The target is a GCN5 N-acetyltransferase from Alteromonadaceae, possibly one domain of it: MLIREAQAFDIVDFNRIRNQLSDNTLPDDISISQNCYLNYLTKYGKGWVAMQNNLITGYVICSKKESSIWALFVDQAHHRQGIGSALLTQAINWLNQNGINKVYLSTGQNSQAEHFYQKQGWQKGSLLNNGQVTYSLSTL

The starting binder is a nanobody of 116 residues: EVQLVESGGGLVQAGGSLGLSCSASGLFFGIVSLGWYRQAPGKQREFVARIYDDGGPKYADTVKGRFTISRDNAKNTVYLQMNSLKPEDTAVYYCSSSTPTGGAYWGQGTLVTVSS

Structure prediction before any mutation:
Amino acid sequence: MLIREAQAFDIVDFNRIRNQLSDNTLPDDISISQNCYLNYLTKYGKGWVAMQNNLITGYVICSKKESSIWALFVDQAHHRQGIGSALLTQAINWLNQNGINKVYLSTGQNSQAEHFYQKQGWQKGSLLNNGQVTYSLSTL
Amino acid sequence: EVQLVESGGGLVQAGGSLGLSCSASGLFFGIVSLGWYRQAPGKQREFVARIYDDGGPKYADTVKGRFTISRDNAKNTVYLQMNSLKPEDTAVYYCSSSTPTGGAYWGQGTLVTVSS
Repeated sequence: MLIREAQAFDIVDFNRIRNQLSDNTLPDDISISQNCYLNYLTKYGKGWVAMQNNLITGYVICSKKESSIWALFVDQAHHRQGIGSALLTQAINWLNQNGINKVYLSTGQNSQAEHFYQKQGWQKGSLLNNGQVTYSLSTL
Repeated sequence: EVQLVESGGGLVQAGGSLGLSCSASGLFFGIVSLGWYRQAPGKQREFVARIYDDGGPKYADTVKGRFTISRDNAKNTVYLQMNSLKPEDTAVYYCSSSTPTGGAYWGQGTLVTVSS
């Protein structure tokens, strides 16, 4: 497993991996534009990709603008290989280096992702009106 | 908390115009876009218009040319200008925001009634 900084040419793989989520398929009218991804990879935050055999197996994008994990997705065929944890560590370290010591995210209620964050020590917060639950992590 | 508050709804005659606004406040986890949906009595909620972070708008075919979405980033507010209104535009209009993880935040809605 190799982890590197995300580049603009990786965006096609972000869409591929994101669209594989069975419980989180977005309506056609809620697509993420290339410019939106690019803003979060550059001026709002930073991103990393995990690679195996020259294939992207997961990605993380974090935001210093929102003190958050903006996106964390792992290819369904590569779950339970520590990819999510490794990507999350990269994002948290970068946020800490940028002065952010309490990090937020949201994820689907009763999802596998929720169990993942709980095992990583994230604190459960409120249920939102979109069916997601907030989580936070204090790193100092 | 995330809060989306709509305003500007009311009664208007067909052919008339009405402006809606939506004020966004609170903690937002990676908002991708802000937009409007509507729900007429007995119908499913439908997409109306959306504006992305880069200012690019998207419209449903049924409102193209009549509705204009815009945003004011300093006020965290999105606007929907509705012109040439028709009775079939009668609905509760909901402000929404989109996230990268597949969810959307919703406002409480504002009623627009277009009379013939």

The site includes a target loop from N24 to S33, where hydrophobic L26, P27, I30 and I32 flank acidic D29. Target strands supply W70, F73, Y104, L105, S106 and Q132, and target L128 to N130 form a further patch. Initially, binder L27 and F29 lie against the strands, CDR2 makes hydrogen bonds, and CDR3 reaches from target I30 to N130.

All binding outcomes here, like the structures, are computed rather than measured. Numbering is sequential along each chain, with no antibody scheme, and residues belong to the binder unless marked as the target's. Each variant is built on the incumbent, the best design so far.

According to the prediction, the R50S+Y52A+S98D variant binds worse than the starting design. Beforehand, Y52 in CDR2 hydrogen-bonds to the backbone of target S31, and S98 in CDR3 rests on target I30. The variant cannot be placed reliably. Losing a positive charge near target D29 while adding a negative one beside a hydrophobic residue may be costly.

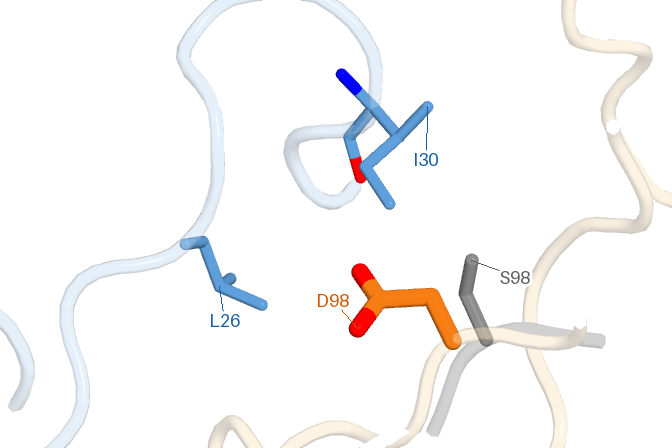
S98D beside target L26 and I30, with the old side chain gray, the new one orange and target residues blue. Throughout, dashed lines are the polar contacts of just the one model drawn; the text goes by what most predictions agree on, which may be fewer bonds.

Under R50L+Y52G+T101Y, predicted affinity holds steady. In CDR3, Y101 trades threonine's hydrogen bond to target Q132 for packing on target W70, A71 and F73 and a bond to the backbone of target L72. Positions 50 and 52 lose contact, so gains and losses may cancel. The starting design stays.

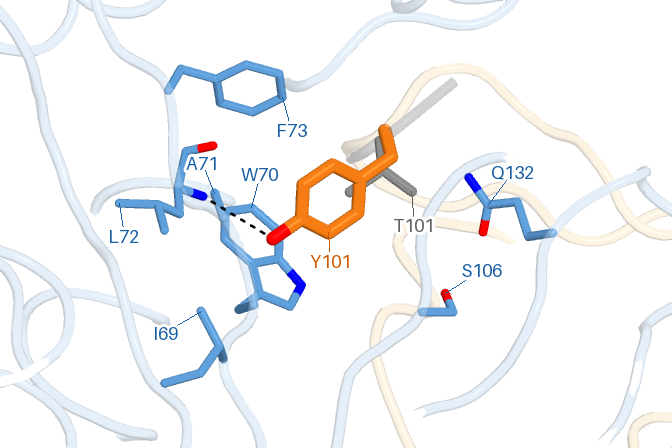
T101Y with target W70, A71, L72, F73 and Q132.

The predicted effect of I31T+G103L+Y105N is that binding gets weaker. I31 and G103 only graze the target in the incumbent, whereas Y105 lies against target L128 and N130. Losing that ring is a plausible cost, but no dependable pose emerges to confirm it.

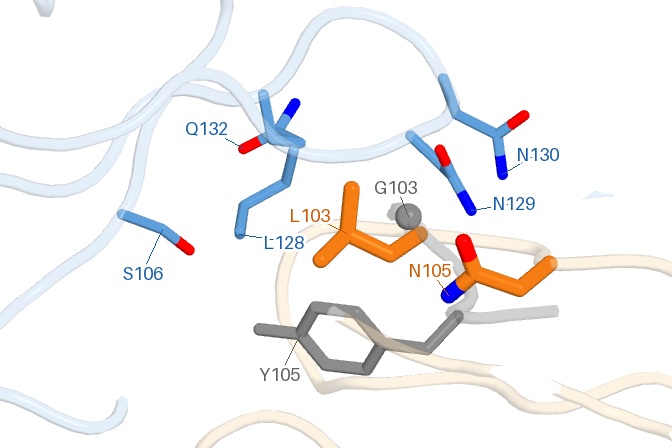
Y105N and G103L with target L128, N130 and Q132.

The thing to know about V32I+P100V+T101Y is that it is predicted to strengthen the interaction. In CDR1, the longer I32 keeps valine's contact with target I32 and also reaches target L26 and I30. V100 preserves proline's backbone bond to target R18 and its packing on target W70. Y101 bonds to the backbone of target I69 and meets target W70, L105 and S106. Fuller hydrophobic packing probably helps, and all three swaps carry forward.

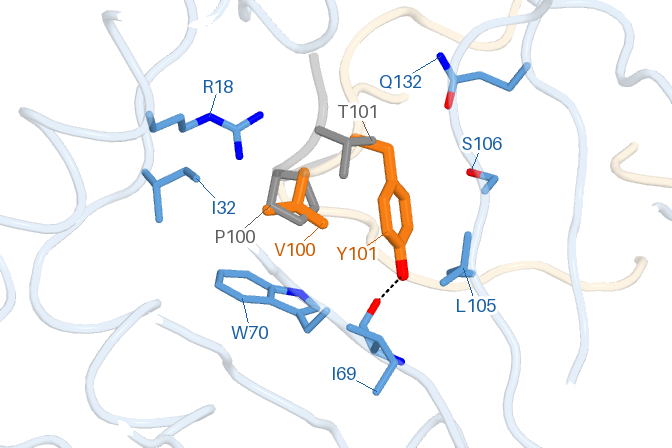
T101Y and P100V with target R18, I69, W70, L105 and S106.

The I31M+S33F+Y101W variant is predicted to bind worse than the incumbent. M31 remains peripheral, and W101 makes extensive strand contacts. F33 settles on target I30, but binder I32 and S98 lose that residue, and framework Y37 loses its bond to target D29. The added bulk may displace useful contacts.

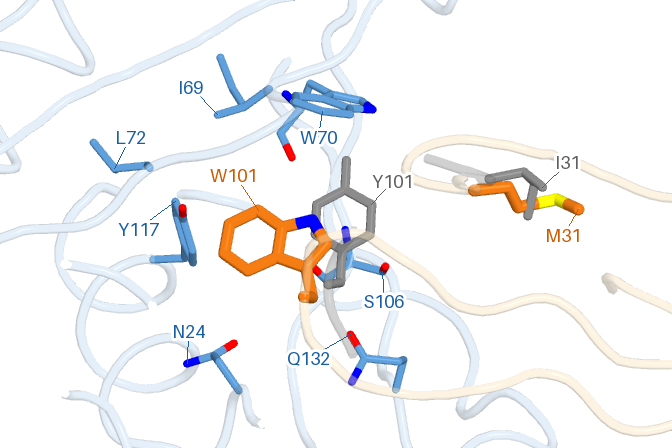
Y101W and I31M with target I69, W70 and S106.

Under I32M+S33R+Y52E, modelled affinity goes down. R33 and E52 hydrogen-bond to the target loop, but the pose shifts: M32 lacks isoleucine's contacts with target L26 and I30, and R50 lets go of target D29 and I30. The new polar bonds apparently fail to repay those losses.

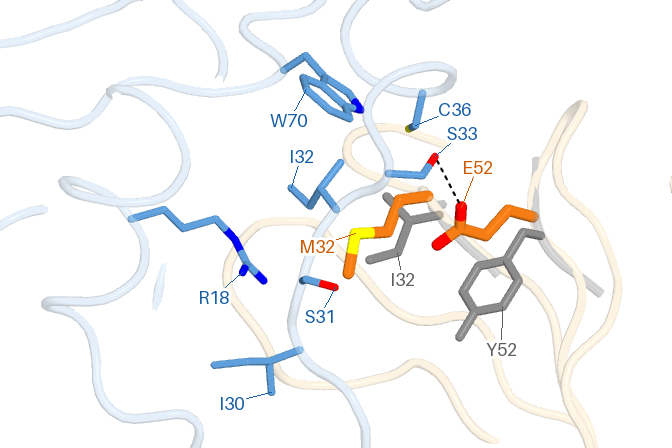
I32M and Y52E with target I30, S31, I32 and S33.

The predicted effect of S98V+T99N+A104I is stronger binding. V98 adds target P27 to serine's contact with target I30, and I104 also reaches that proline, whose nonpolar ring suits aliphatic side chains. N99 bonds to target Q132, where threonine only brushed target L26. Their separate contributions are unknown, and all three CDR3 swaps join the incumbent.

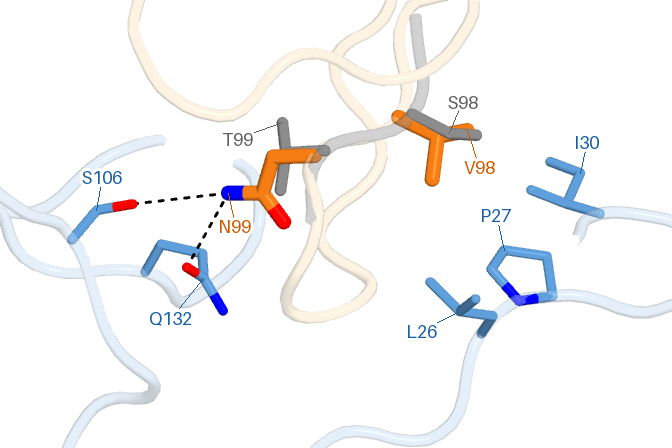
S98V and T99N with target P27, I30 and Q132.

I32V+S33V+G103L is expected to weaken the interaction. V33 gains packing on target I30 and L103 on target Q132, but shortening binder I32 gives up its contacts with target L26, I30 and W70. Isoleucine's extra carbon seems to matter in this hydrophobic cluster.

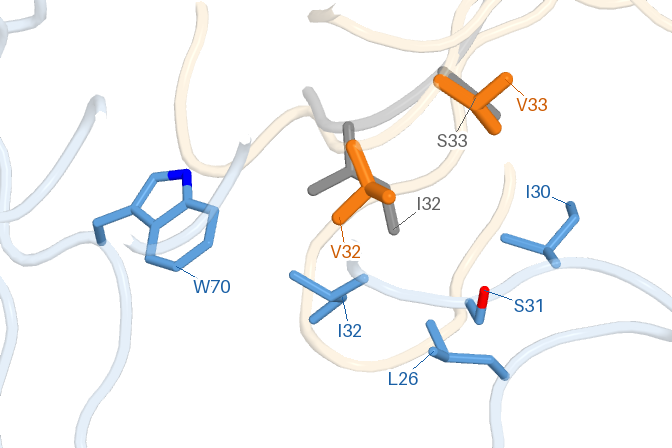
I32V and S33V with target L26, I30, I32 and W70.

According to the prediction, F28Y+N99Q+Y105T binds no differently from the incumbent, which stays. Neither ring at 28 holds a contact. Q99 bonds to target N130 instead of Q132, and T105 replaces tyrosine's packing with a bond to target N130. This patch appears to accept polar contacts in place of a ring.

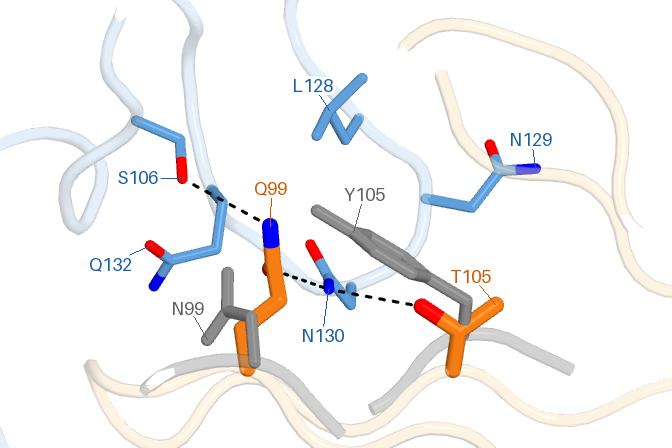
N99Q and Y105T with target L128, N130 and Q132.

Under I32V+G102L+I104Y, predicted affinity falls sharply. V32 again keeps only target I32. L102 reaches target R18 and L26, and Y104 covers target P27 and I30, while V98 loses target P27. Crowding in CDR3 may compound the cost of the shorter residue at 32.

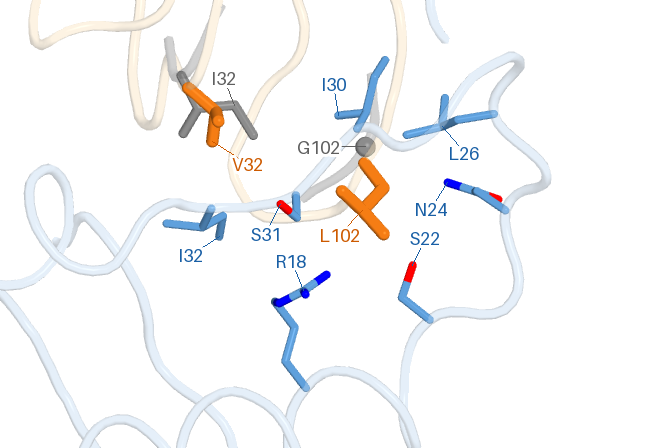
I32V and G102L with target R18, L26, I30 and I32.

The expected effect of F29L+G30F+K58S is that binding weakens. F29 spans target E66, S68 and Y104 to S106, but L29 only skims that surface, and F30 takes over much of it. The backbone bond from G30 to target E66 disappears, as does the light contact of K58 with target D29. Glycine may allow a loop shape that phenylalanine cannot adopt.

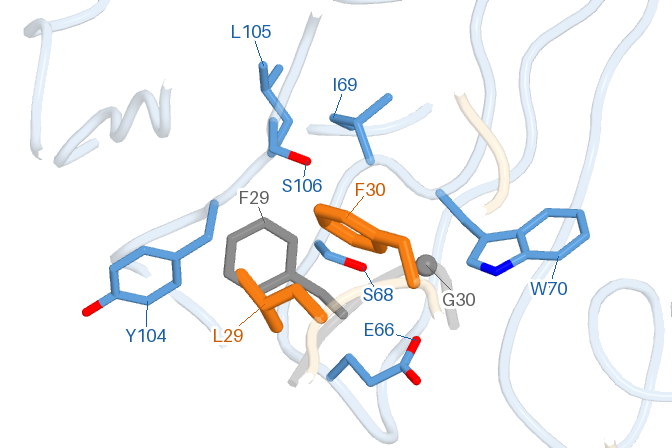
G30F and F29L with target E66, S68, W70, Y104 and L105.

The thing to know about F29L+G56S+P57T is that it strengthens the modelled interaction. With G30 intact, L29 nestles against target E66, Y104 and L105. Elsewhere, L27 gains target T134 and D53 gains target C36, though N99 loses its bond to target Q132. Positions 56 and 57 make no lasting contact before or after, so the contacts do not clearly explain the gain. All three swaps are kept.

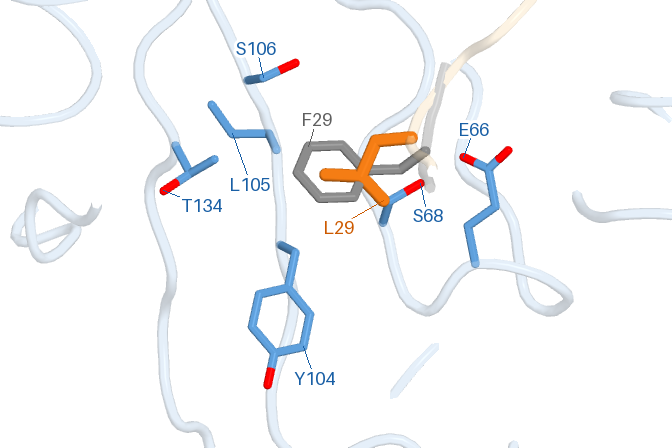
F29L with target E66, Y104 and L105.

The L29I+I31V+N99I variant is predicted to bind worse than the incumbent. I29 exchanges target E66 for S68, and V31 stays marginal. I99 touches target Q132 but cannot reproduce asparagine's hydrogen bond to target S106, which suggests that these polar neighbours prefer a polar partner.

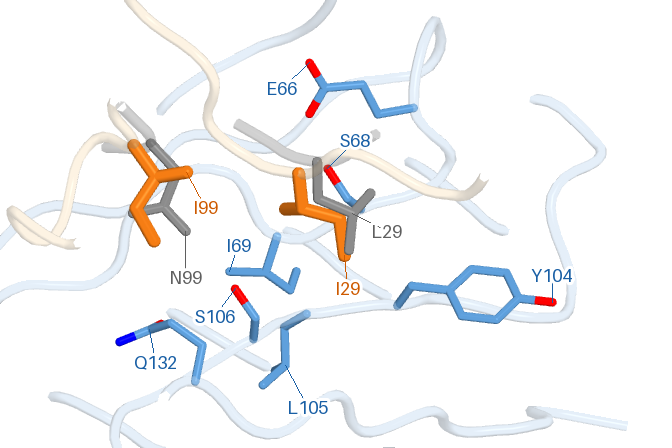
L29I and N99I with target E66, S68, S106 and Q132.

Under F28I+I31V+S33A, computed affinity holds steady. Positions 28 and 31 graze target E66 before and after, and A33 gives up only a faint contact with target I30. Such peripheral side chains seem to contribute little directly, and the incumbent stands.

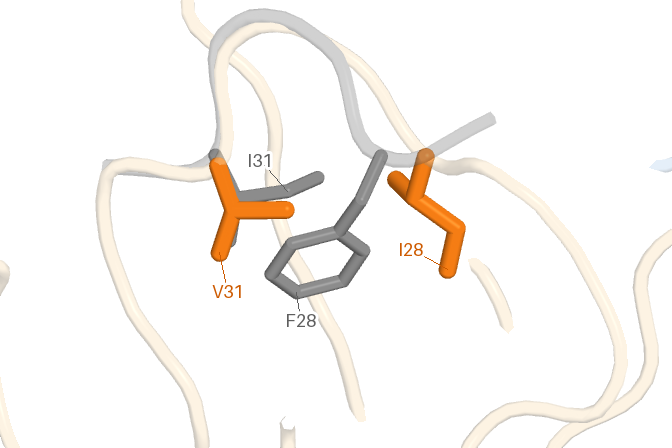
I31V and F28I, with no target residue near enough to draw.

The predicted effect of G30R+D53N+Y105L is much weaker binding. R30 keeps the backbone bond to target E66 and adds bonds to the backbone of target I69, W70 and S106. N53 still meets target C36, but L105 largely loses tyrosine's hold on target L128 and N130. That loss, or burying arginine's charge, may outweigh the new bonds.

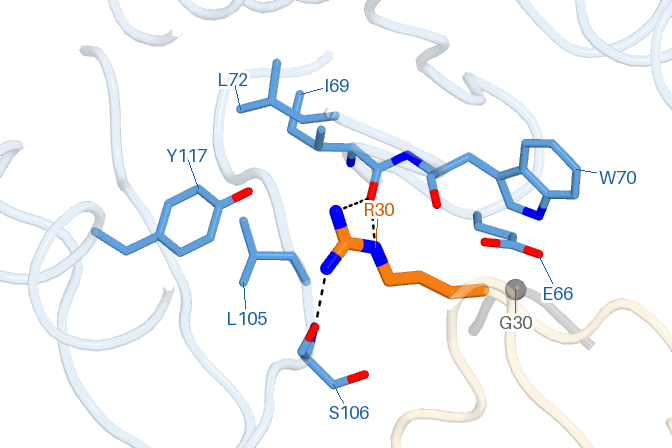
G30R with target E66, I69, W70 and S106.

I31V+S33A+L34V is expected to strengthen the interaction, and it becomes the incumbent. None of these positions makes firm contact before or after, although N99 regains its bond to target Q132. Since I31V+S33A is neutral alongside F28I, the difference lies in adding L34V or retaining F28, perhaps through the way CDR1 sits.

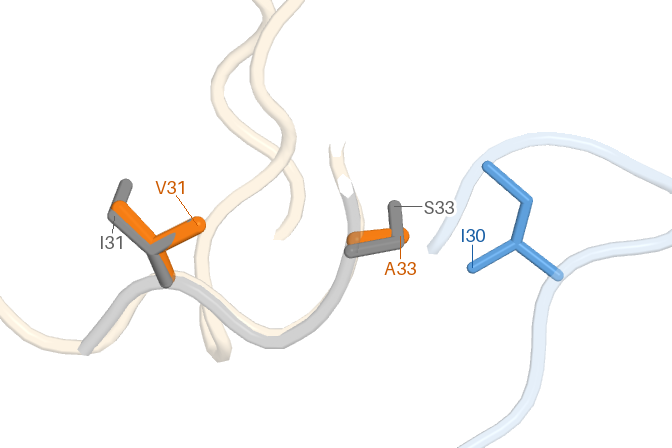
I31V and S33A with target I30.

According to the prediction, L29S+Y101R+Y105H binds worse than the incumbent. S29 loses leucine's packing on target E66, Y104 and L105. R101 finds new hydrogen bonds, including one to target Y117, but abandons tyrosine's contacts with target N24, L72 and F73. H105 stays engaged with target N129 and N130, so lost packing at 29 and 101 is the likelier cause.

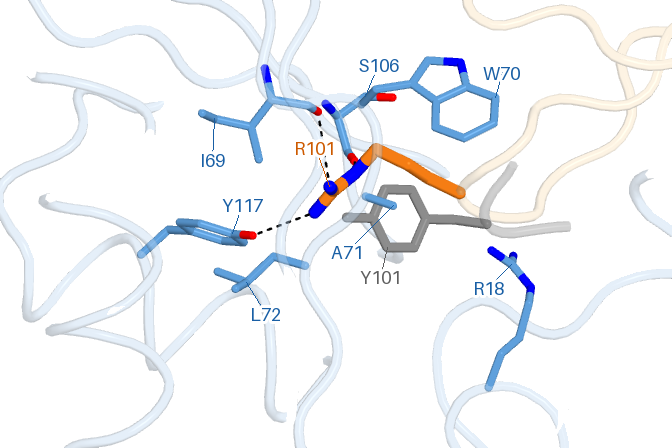
Y101R with target I69, L72, S106 and Y117.

Under D54H+N99Y+G102I, predicted affinity drops steeply. H54 loses aspartate's bond to target S33 and its contact with target N35. Y99 forfeits the bonds to target S106 and Q132. Where G102 lay lightly along target N24 to P27, I102 meets target L128 and N130, suggesting that bulk pushes CDR3 out of place.

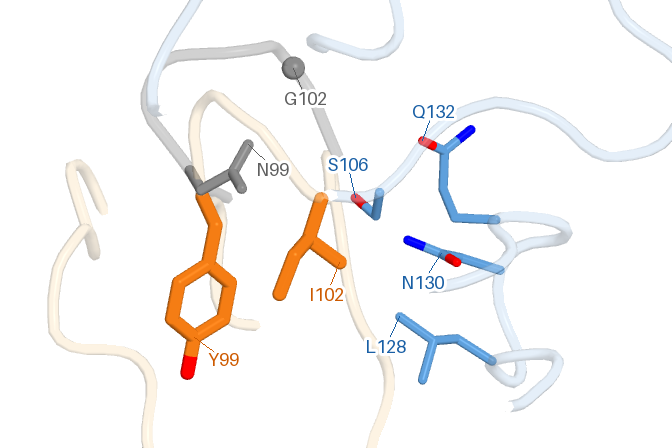
G102I and N99Y with target S106, L128, N130 and Q132, the old binder overlaid on the new pose.

The best design overall is the incumbent formed by I31V+S33A+L34V: EVQLVESGGGLVQAGGSLGLSCSASGLFLGVIAVGWYRQAPGKQREFVARIYDDGSTKYADTVKGRFTISRDNAKNTVYLQMNSLKPEDTAVYYCSSVNVYGGIYWGQGTLVTVSS

It carries F29L+I31V+V32I+S33A+L34V+G56S+P57T+S98V+T99N+P100V+T101Y+A104I. It is predicted to bind far better than the start, with moderate confidence in the modelled interface.

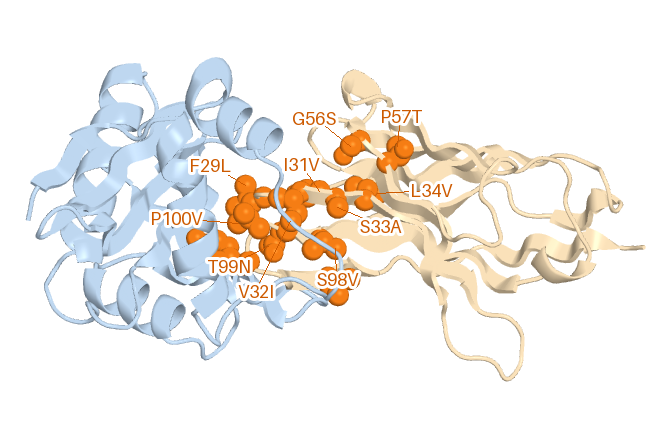
The final complex, with the target pale blue, the binder pale orange and side chains that differ from the start as orange spheres.

For this target, the predictions favor aliphatic side chains against its hydrophobic loop: binder I32 on target L26 and I32, and V98 and I104 on target P27. On the strands they favor L27 and L29 at target Y104, V100 at target W70, and a tyrosine at 101 that both packs and bonds to backbone. Polar partners complete the interface. N99 bonds to target S106 and Q132, D54 to target S33 and Y105 to target N129, while R50 and K58 form salt bridges with target D29, whose backbone bonds to Y52.

Because the swaps come in groups, what to avoid is an inference. The predictions disfavor bulk in place of G30 or G102, valine or methionine at 32, large residues at 33, hydrophobic residues at 99, and charge at 98 or 101. Extra contacts seldom help when they displace this packing.